# Reading an antibody interface with Mini-ribonuclease 3

Target, Mini-ribonuclease 3 from Eubacteriales: MIIPFFTVDLREASASVLAYIGDSVYELYVRCHVAEKFSTSSGKMHKHTIKYSSATSQAVAMRALEKELTEEEDKYYRRGRNSNPNSMSKNAAPADYMEATGFESLLGYLFLDNQNARMEYIISKAFEYIDSQNKG

Starting antibody Fv: VH: QVQLQESGPGLVKPSQTLSLTCSFSAFSLSSSFFQAGWIRQPSGKGLEWLAHIRSNDKTYYNPSLKSRLTISKDTSKNQVSLKITSVTAADTAVYFCAHLTLLFKSFVYWGQGTLVTVSS VL: DIQMTQSTSSLSASVGDRVTITCRASQSISNNLNWYQQKPGKAVKLLIYYASRLESGVPSRFSGSGSGTDYTLTISSLQQEDFATYFCQQSGGLPFTFGQGTKLEIK

All structures and binding effects described here come from computation, and none has been measured. Numbering is sequential along each chain and follows no antibody scheme.

The site is largely helical. The heavy chain meets target Tyr29, His33 and Glu36 and the stretch from Asn116 to Phe127. The light chain mainly meets the target's N-terminus and the loop around Asn114. Each variant is built on, and compared with, the baseline: the best design so far.

## 1. Light-chain Arg53→Val

In the prediction, Arg53→Val appears to impair binding, so the baseline stands. This CDR-L2 arginine lies against target Asn114 and hydrogen-bonds to it. Valine is short and has no side-chain donor, which may explain the loss, although the variant cannot be placed reliably on the target.

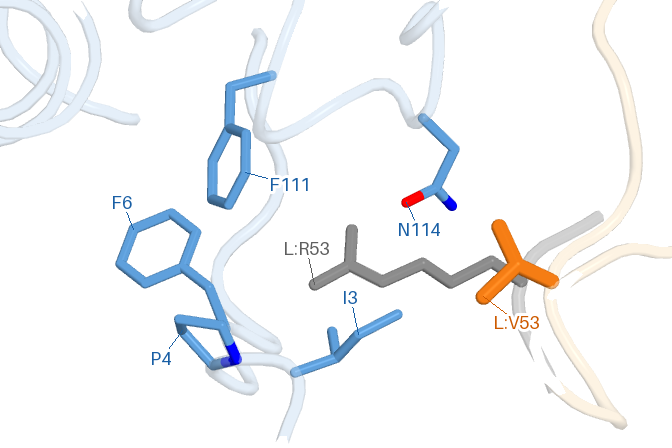
Light-chain Arg53→Val, with the old side chain gray, the new one orange, and target residues including Phe6 and Asn114 blue. The close-ups each come from a single predicted structure, whose polar contacts are dashed; only those that persist from model to model count as bonds in the text.

## 2. Heavy-chain Thr101→Asp + light-chain Ser30→Asn

The computed verdict on this pair is unfavorable, and it is dropped. Heavy-chain Thr101 rests on target Ala117, while light-chain Ser30 only grazes target Met1 and Ile2. A carboxylate beside alanine's methyl group could be costly, but the bound arrangement is uncertain and neither substitution is isolated.

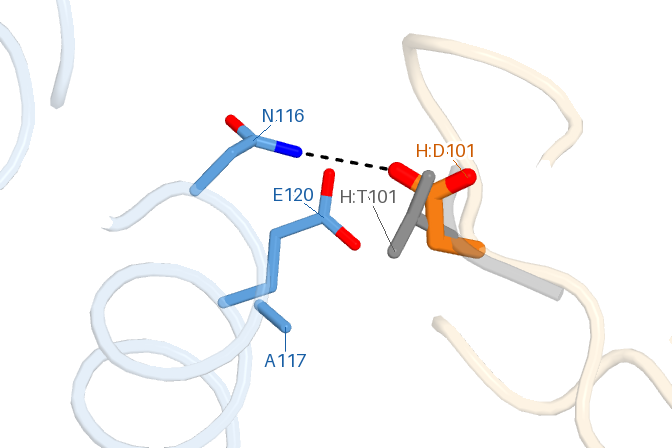
Heavy-chain Thr101→Asp with target Asn116, Ala117 and Glu120.

## 3. Heavy-chain Leu103→Tyr + light-chain Ser30→Gly

Owing to these substitutions, the modelled complex weakens, and neither is kept. Leu103, in CDR-H3, sits among target Met1, Ile3 and Tyr29, with its backbone bonded to Glu120. Tyrosine's hydroxyl may suit this nonpolar patch poorly, or glycine may loosen CDR-L1 at the rim. No dependable structure emerges to distinguish these ideas.

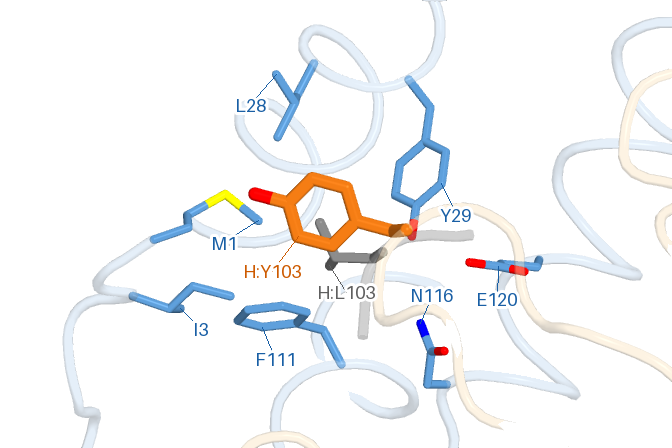
Heavy-chain Leu103→Tyr with target Met1, Ile3, Tyr29 and Glu120.

## 4. Heavy-chain Ser32→Ala + light-chain Tyr50→Pro

Following these substitutions, the antibody is expected to bind more tightly, and both enter the baseline. Locally, each gives something up. Heavy-chain Ala32 loses serine's hydrogen bond to target His33 and merely brushes His33, Ser124 and Phe127. Light-chain Pro50 has no stable partner, whereas tyrosine covers target Met1 to Ile3 and bonds to the backbone there. Heavy-chain Leu103 also leaves target Tyr29.

The gains lie next door: light-chain Tyr49 adds hydrogen bonds to target Asn114 and Asn116, and the backbone of light-chain Leu54 bonds to Asn114. Proline may reseat this segment against the target loop, though credit belongs to the pair.

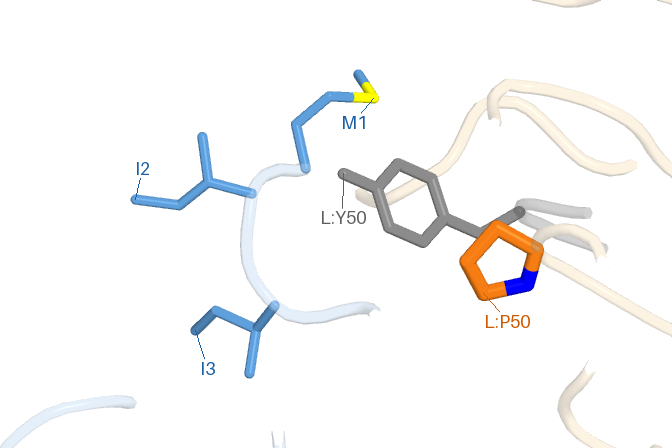
Light-chain Tyr50→Pro with target Met1, Ile2 and Ile3.

## 5. Light-chain Ser56→Ala

The predicted effect of Ser56→Ala on binding is about neutral, and serine stays. Alanine preserves the contact with target Gln115 but forfeits a hydrogen bond to Asp113. That bond is probably worth little, as often happens when water can satisfy the same groups.

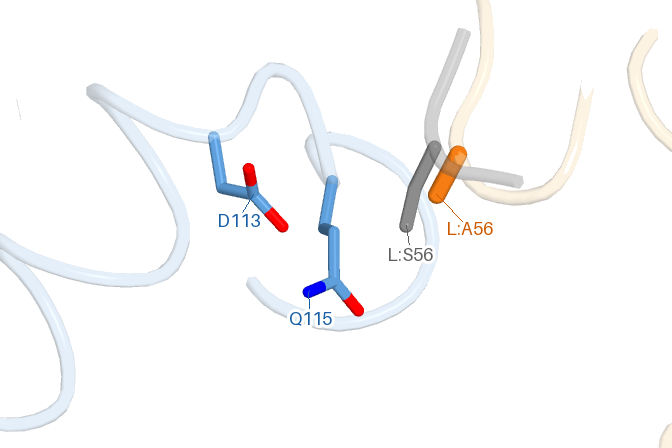
Light-chain Ser56→Ala with target Asp113 and Gln115.

## 6. Heavy-chain Phe104→Tyr + light-chain Tyr49→Trp

This pair appears to impair modelled binding severely and is set aside. Both original rings touch target Asn116, and Tyr49, a framework residue, hydrogen-bonds to target Asn114 and Asn116. Tryptophan is bulkier and lacks the hydroxyl, so it could disrupt this network, while a new hydroxyl at heavy-chain 104 could crowd it. Neither idea can be checked, because the variant has no trustworthy docked position.

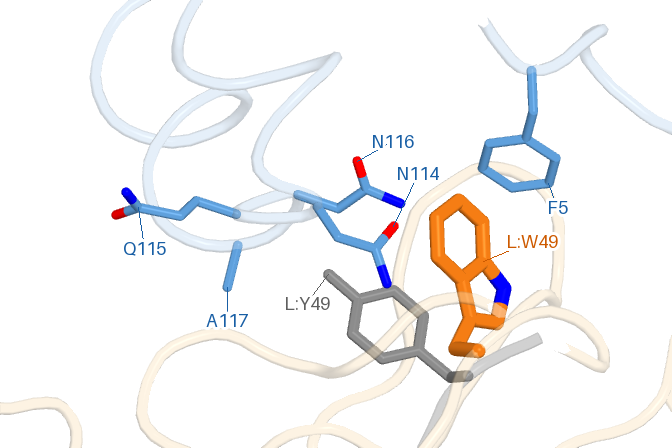
Light-chain Tyr49→Trp with target Asn114, Gln115 and Asn116.

## 7. Heavy-chain Ser31→Leu

Owing to Ser31→Leu, the predicted complex strengthens greatly, making this the new baseline. By this stage the CDR-H1 serine only skims target Ser124 and Glu128. Leucine lies across Tyr121, Ser124 and Lys125, and the backbone of heavy-chain Phe33 gains a hydrogen bond to target Ser124. The likely lesson is that polar residues offer nonpolar surface too: a tyrosine ring and a lysine's methylene groups can cradle a leucine.

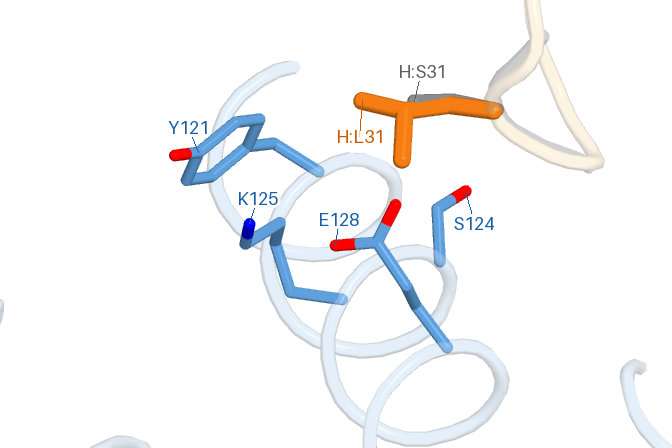
Heavy-chain Ser31→Leu with target Tyr121, Ser124, Lys125 and Glu128.

## 8. Heavy-chain Leu103→Val

Following Leu103→Val, the antibody is predicted to bind less tightly, so leucine remains. The backbone bond to target Glu120 survives, but the side chain exchanges its current partner, target Phe111, for Met1 and Tyr29. The shorter valine probably fills this hydrophobic space less completely.

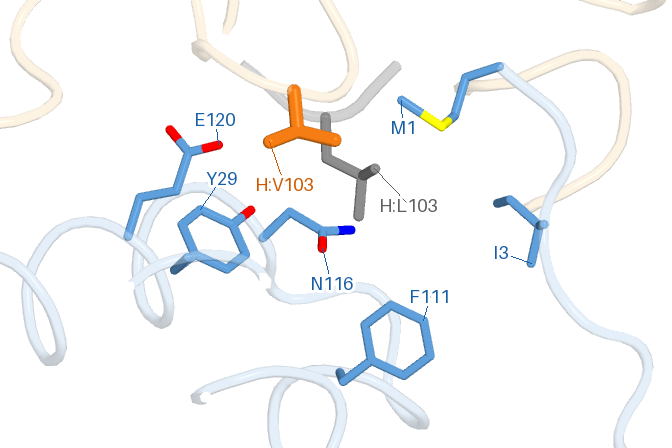
Heavy-chain Leu103→Val with target Met1, Tyr29, Phe111 and Glu120.

## 9. Heavy-chain Ala32→Leu

The computed effect of Ala32→Leu on binding is negative, and alanine is retained. Leucine presses against target His33 and Phe127, which alanine hardly reaches. The added contact does not explain the decline; perhaps accommodating the bulk strains CDR-H1.

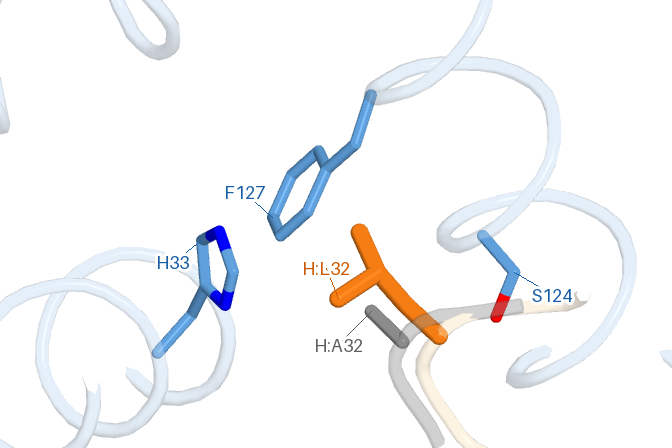
Heavy-chain Ala32→Leu with target His33, Ser124 and Phe127.

## 10. Heavy-chain Leu31→Val

Leu31→Val appears to reduce predicted binding sharply, leaving the baseline unchanged. Valine keeps target Ser124 but loses Tyr121 and Lys125, and a hydrogen bond gained between heavy-chain Asn56 and target Glu36 does not compensate. Since serine and valine both fare much worse than leucine, the position seems to need reach as well as hydrophobicity.

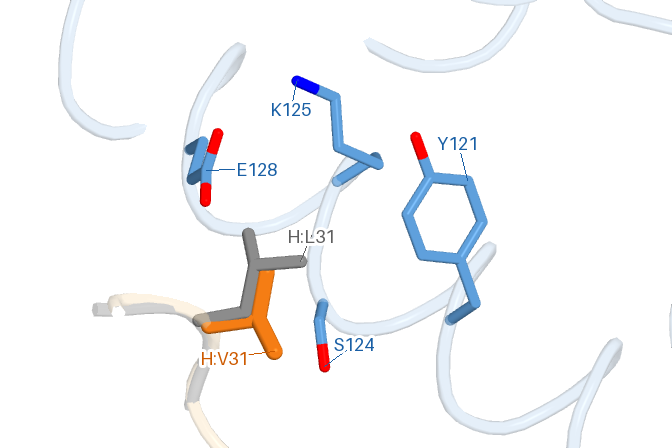
Heavy-chain Leu31→Val with target Tyr121, Ser124 and Lys125.

## 11. Light-chain Ser30→Glu

For Ser30→Glu against this target, the prediction is essentially no effect, and it is not adopted. Either side chain only just reaches target Ile2. The new charge presumably stays in solvent at the edge of the interface.

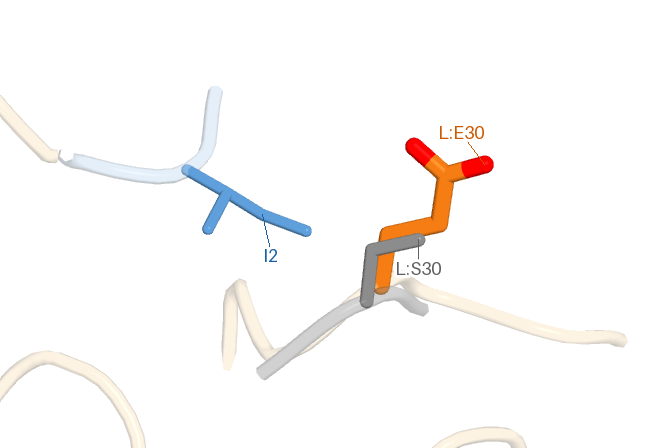
Light-chain Ser30→Glu with target Ile2.

## 12. Heavy-chain Phe33→Val + light-chain Arg53→Tyr

Owing to this pair, the computed complex weakens greatly, and the baseline holds. Heavy-chain Phe33 spans both helical stretches, touching target Tyr29, His33, Ile123, Ser124 and Phe127. Valine keeps the backbone bond but meets only Glu120 and Ser124.

Meanwhile, light-chain residue 53 abandons target Phe6, Asn114 and the Leu112 backbone for Ile3 and the Pro4 backbone, and light-chain Tyr49 loses part of its grip on target Asn114 and Asn116. Either disruption could account for the loss, despite a bond gained from heavy-chain Asn56 to target Glu36.

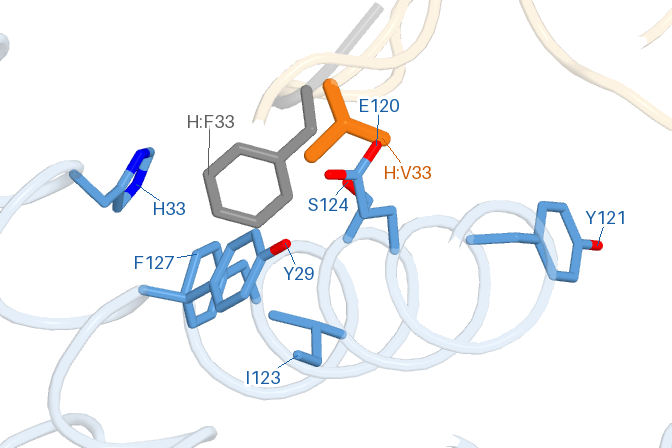
Heavy-chain Phe33→Val with target Tyr29, His33, Ile123, Ser124 and Phe127.

## 13. Heavy-chain Leu102→Phe + heavy-chain Leu103→Phe

Following these substitutions, tighter binding is predicted, and both join the baseline. Each position keeps its backbone bond to target Glu120. Phe102 adds packing against target Tyr29 and Cys32, while Phe103 trades target Phe111 for Ile3, Leu28 and Tyr29. Elsewhere, light-chain Arg53 picks up target Phe5, and heavy-chain Phe33 loses its packing against target Ser124.

Larger nonpolar rings plausibly fill this region better. That fits the poorer results at 103 with small valine and hydroxyl-bearing tyrosine, although neither phenylalanine, nor the tyrosine, is tested alone.

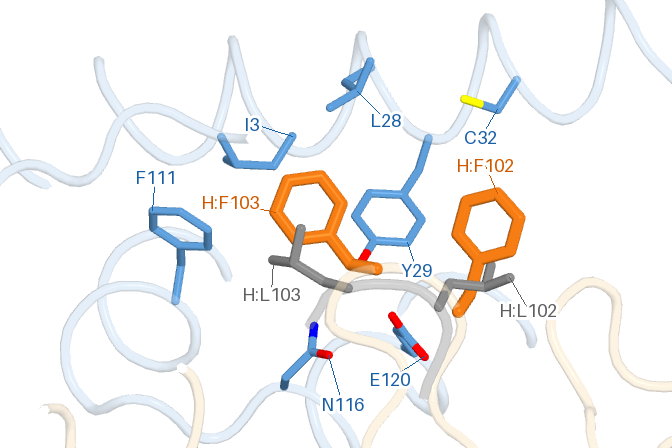
Heavy-chain Leu102→Phe + Leu103→Phe with target Ile3, Leu28, Tyr29, Cys32 and Glu120.

## 14. Heavy-chain Phe27→Arg + light-chain Ser56→Glu

The modelled effect of this pair on binding is negative, so it is discarded. The positions still touch target Tyr121 and Gln115, respectively. However, heavy-chain Phe33 gains target His33 at the expense of Ile123 and the backbone bond to Ser124. Arginine may unsettle CDR-H1, or glutamate may be repelled by target Asp113.

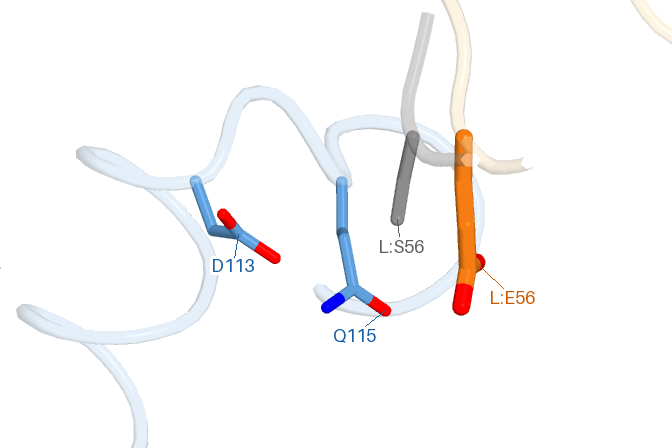
Light-chain Ser56→Glu with target Asp113 and Gln115.

## 15. Heavy-chain Phe33→Leu + light-chain Tyr49→Arg

Together these appear to damage predicted binding badly, and neither is carried forward. Heavy-chain Leu33 retains target Tyr29 and Ile123 and adds Glu120, but misses Phe127. Light-chain Arg49 still bonds to target Asn114 and touches Asn116, yet lacks tyrosine's bonds to their backbones. Light-chain Arg53 gains a bond to target Asn114, while heavy-chain Phe103 loses target Ile3. Both replacements look like partial stand-ins for the rings, and their costs cannot be separated.

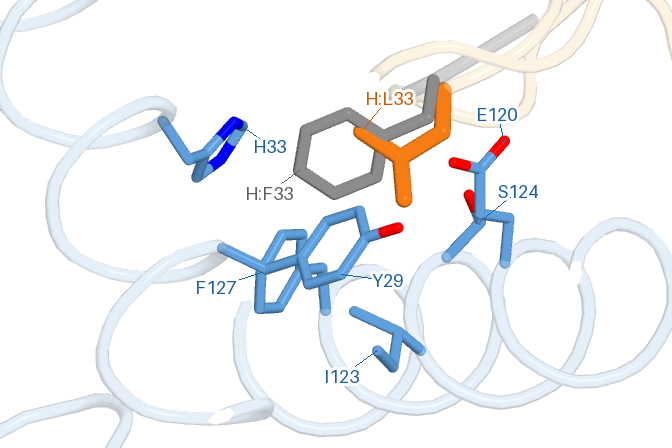
Heavy-chain Phe33→Leu with target Tyr29, Glu120, Ile123 and Phe127.

## The resulting design and what the target favors

The best design is variant 13, predicted to bind far better than the start. It carries heavy-chain Ser31→Leu + Ser32→Ala + Leu102→Phe + Leu103→Phe and light-chain Tyr50→Pro.

Final sequence: VH: QVQLQESGPGLVKPSQTLSLTCSFSAFSLSLAFFQAGWIRQPSGKGLEWLAHIRSNDKTYYNPSLKSRLTISKDTSKNQVSLKITSVTAADTAVYFCAHLTFFFKSFVYWGQGTLVTVSS VL: DIQMTQSTSSLSASVGDRVTITCRASQSISNNLNWYQQKPGKAVKLLIYPASRLESGVPSRFSGSGSGTDYTLTISSLQQEDFATYFCQQSGGLPFTFGQGTKLEIK

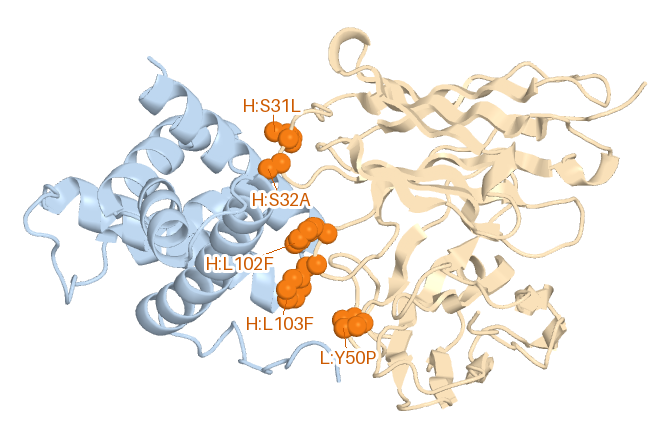
The final complex, with the target pale blue, the antibody pale orange and side chains that differ from the start as orange spheres.

On the heavy chain, the predictions favor well-fitted nonpolar side chains against the target helices. The clearest case is Leu31, which reaches target Tyr121 and Lys125. Paired substitutions support Phe33 between target Tyr29 and Phe127, and Phe102 and Phe103 around Tyr29, with their backbones bonded to Glu120. Position 32 does better small. Heavy-chain Arg54 forms a salt bridge with target Glu36, though its contribution is untested.

On the light chain, the predictions favor hydrogen bonds to the target's Leu112 to Asn116 segment, supplied by Tyr49, Arg53 and the Leu54 backbone, with Pro50 alongside. Light-chain 30 tolerates glutamate and 56 tolerates alanine, without gain.

The predictions argue against valine at heavy-chain 31 or 103 or at light-chain 53, and against leucine at heavy-chain 32. With less certainty about individual causes, they also discourage replacing heavy-chain Phe33 or light-chain Tyr49, adding hydroxyl-bearing rings at heavy-chain 103 or 104, and introducing charge at heavy-chain 27 or 101 or light-chain 56.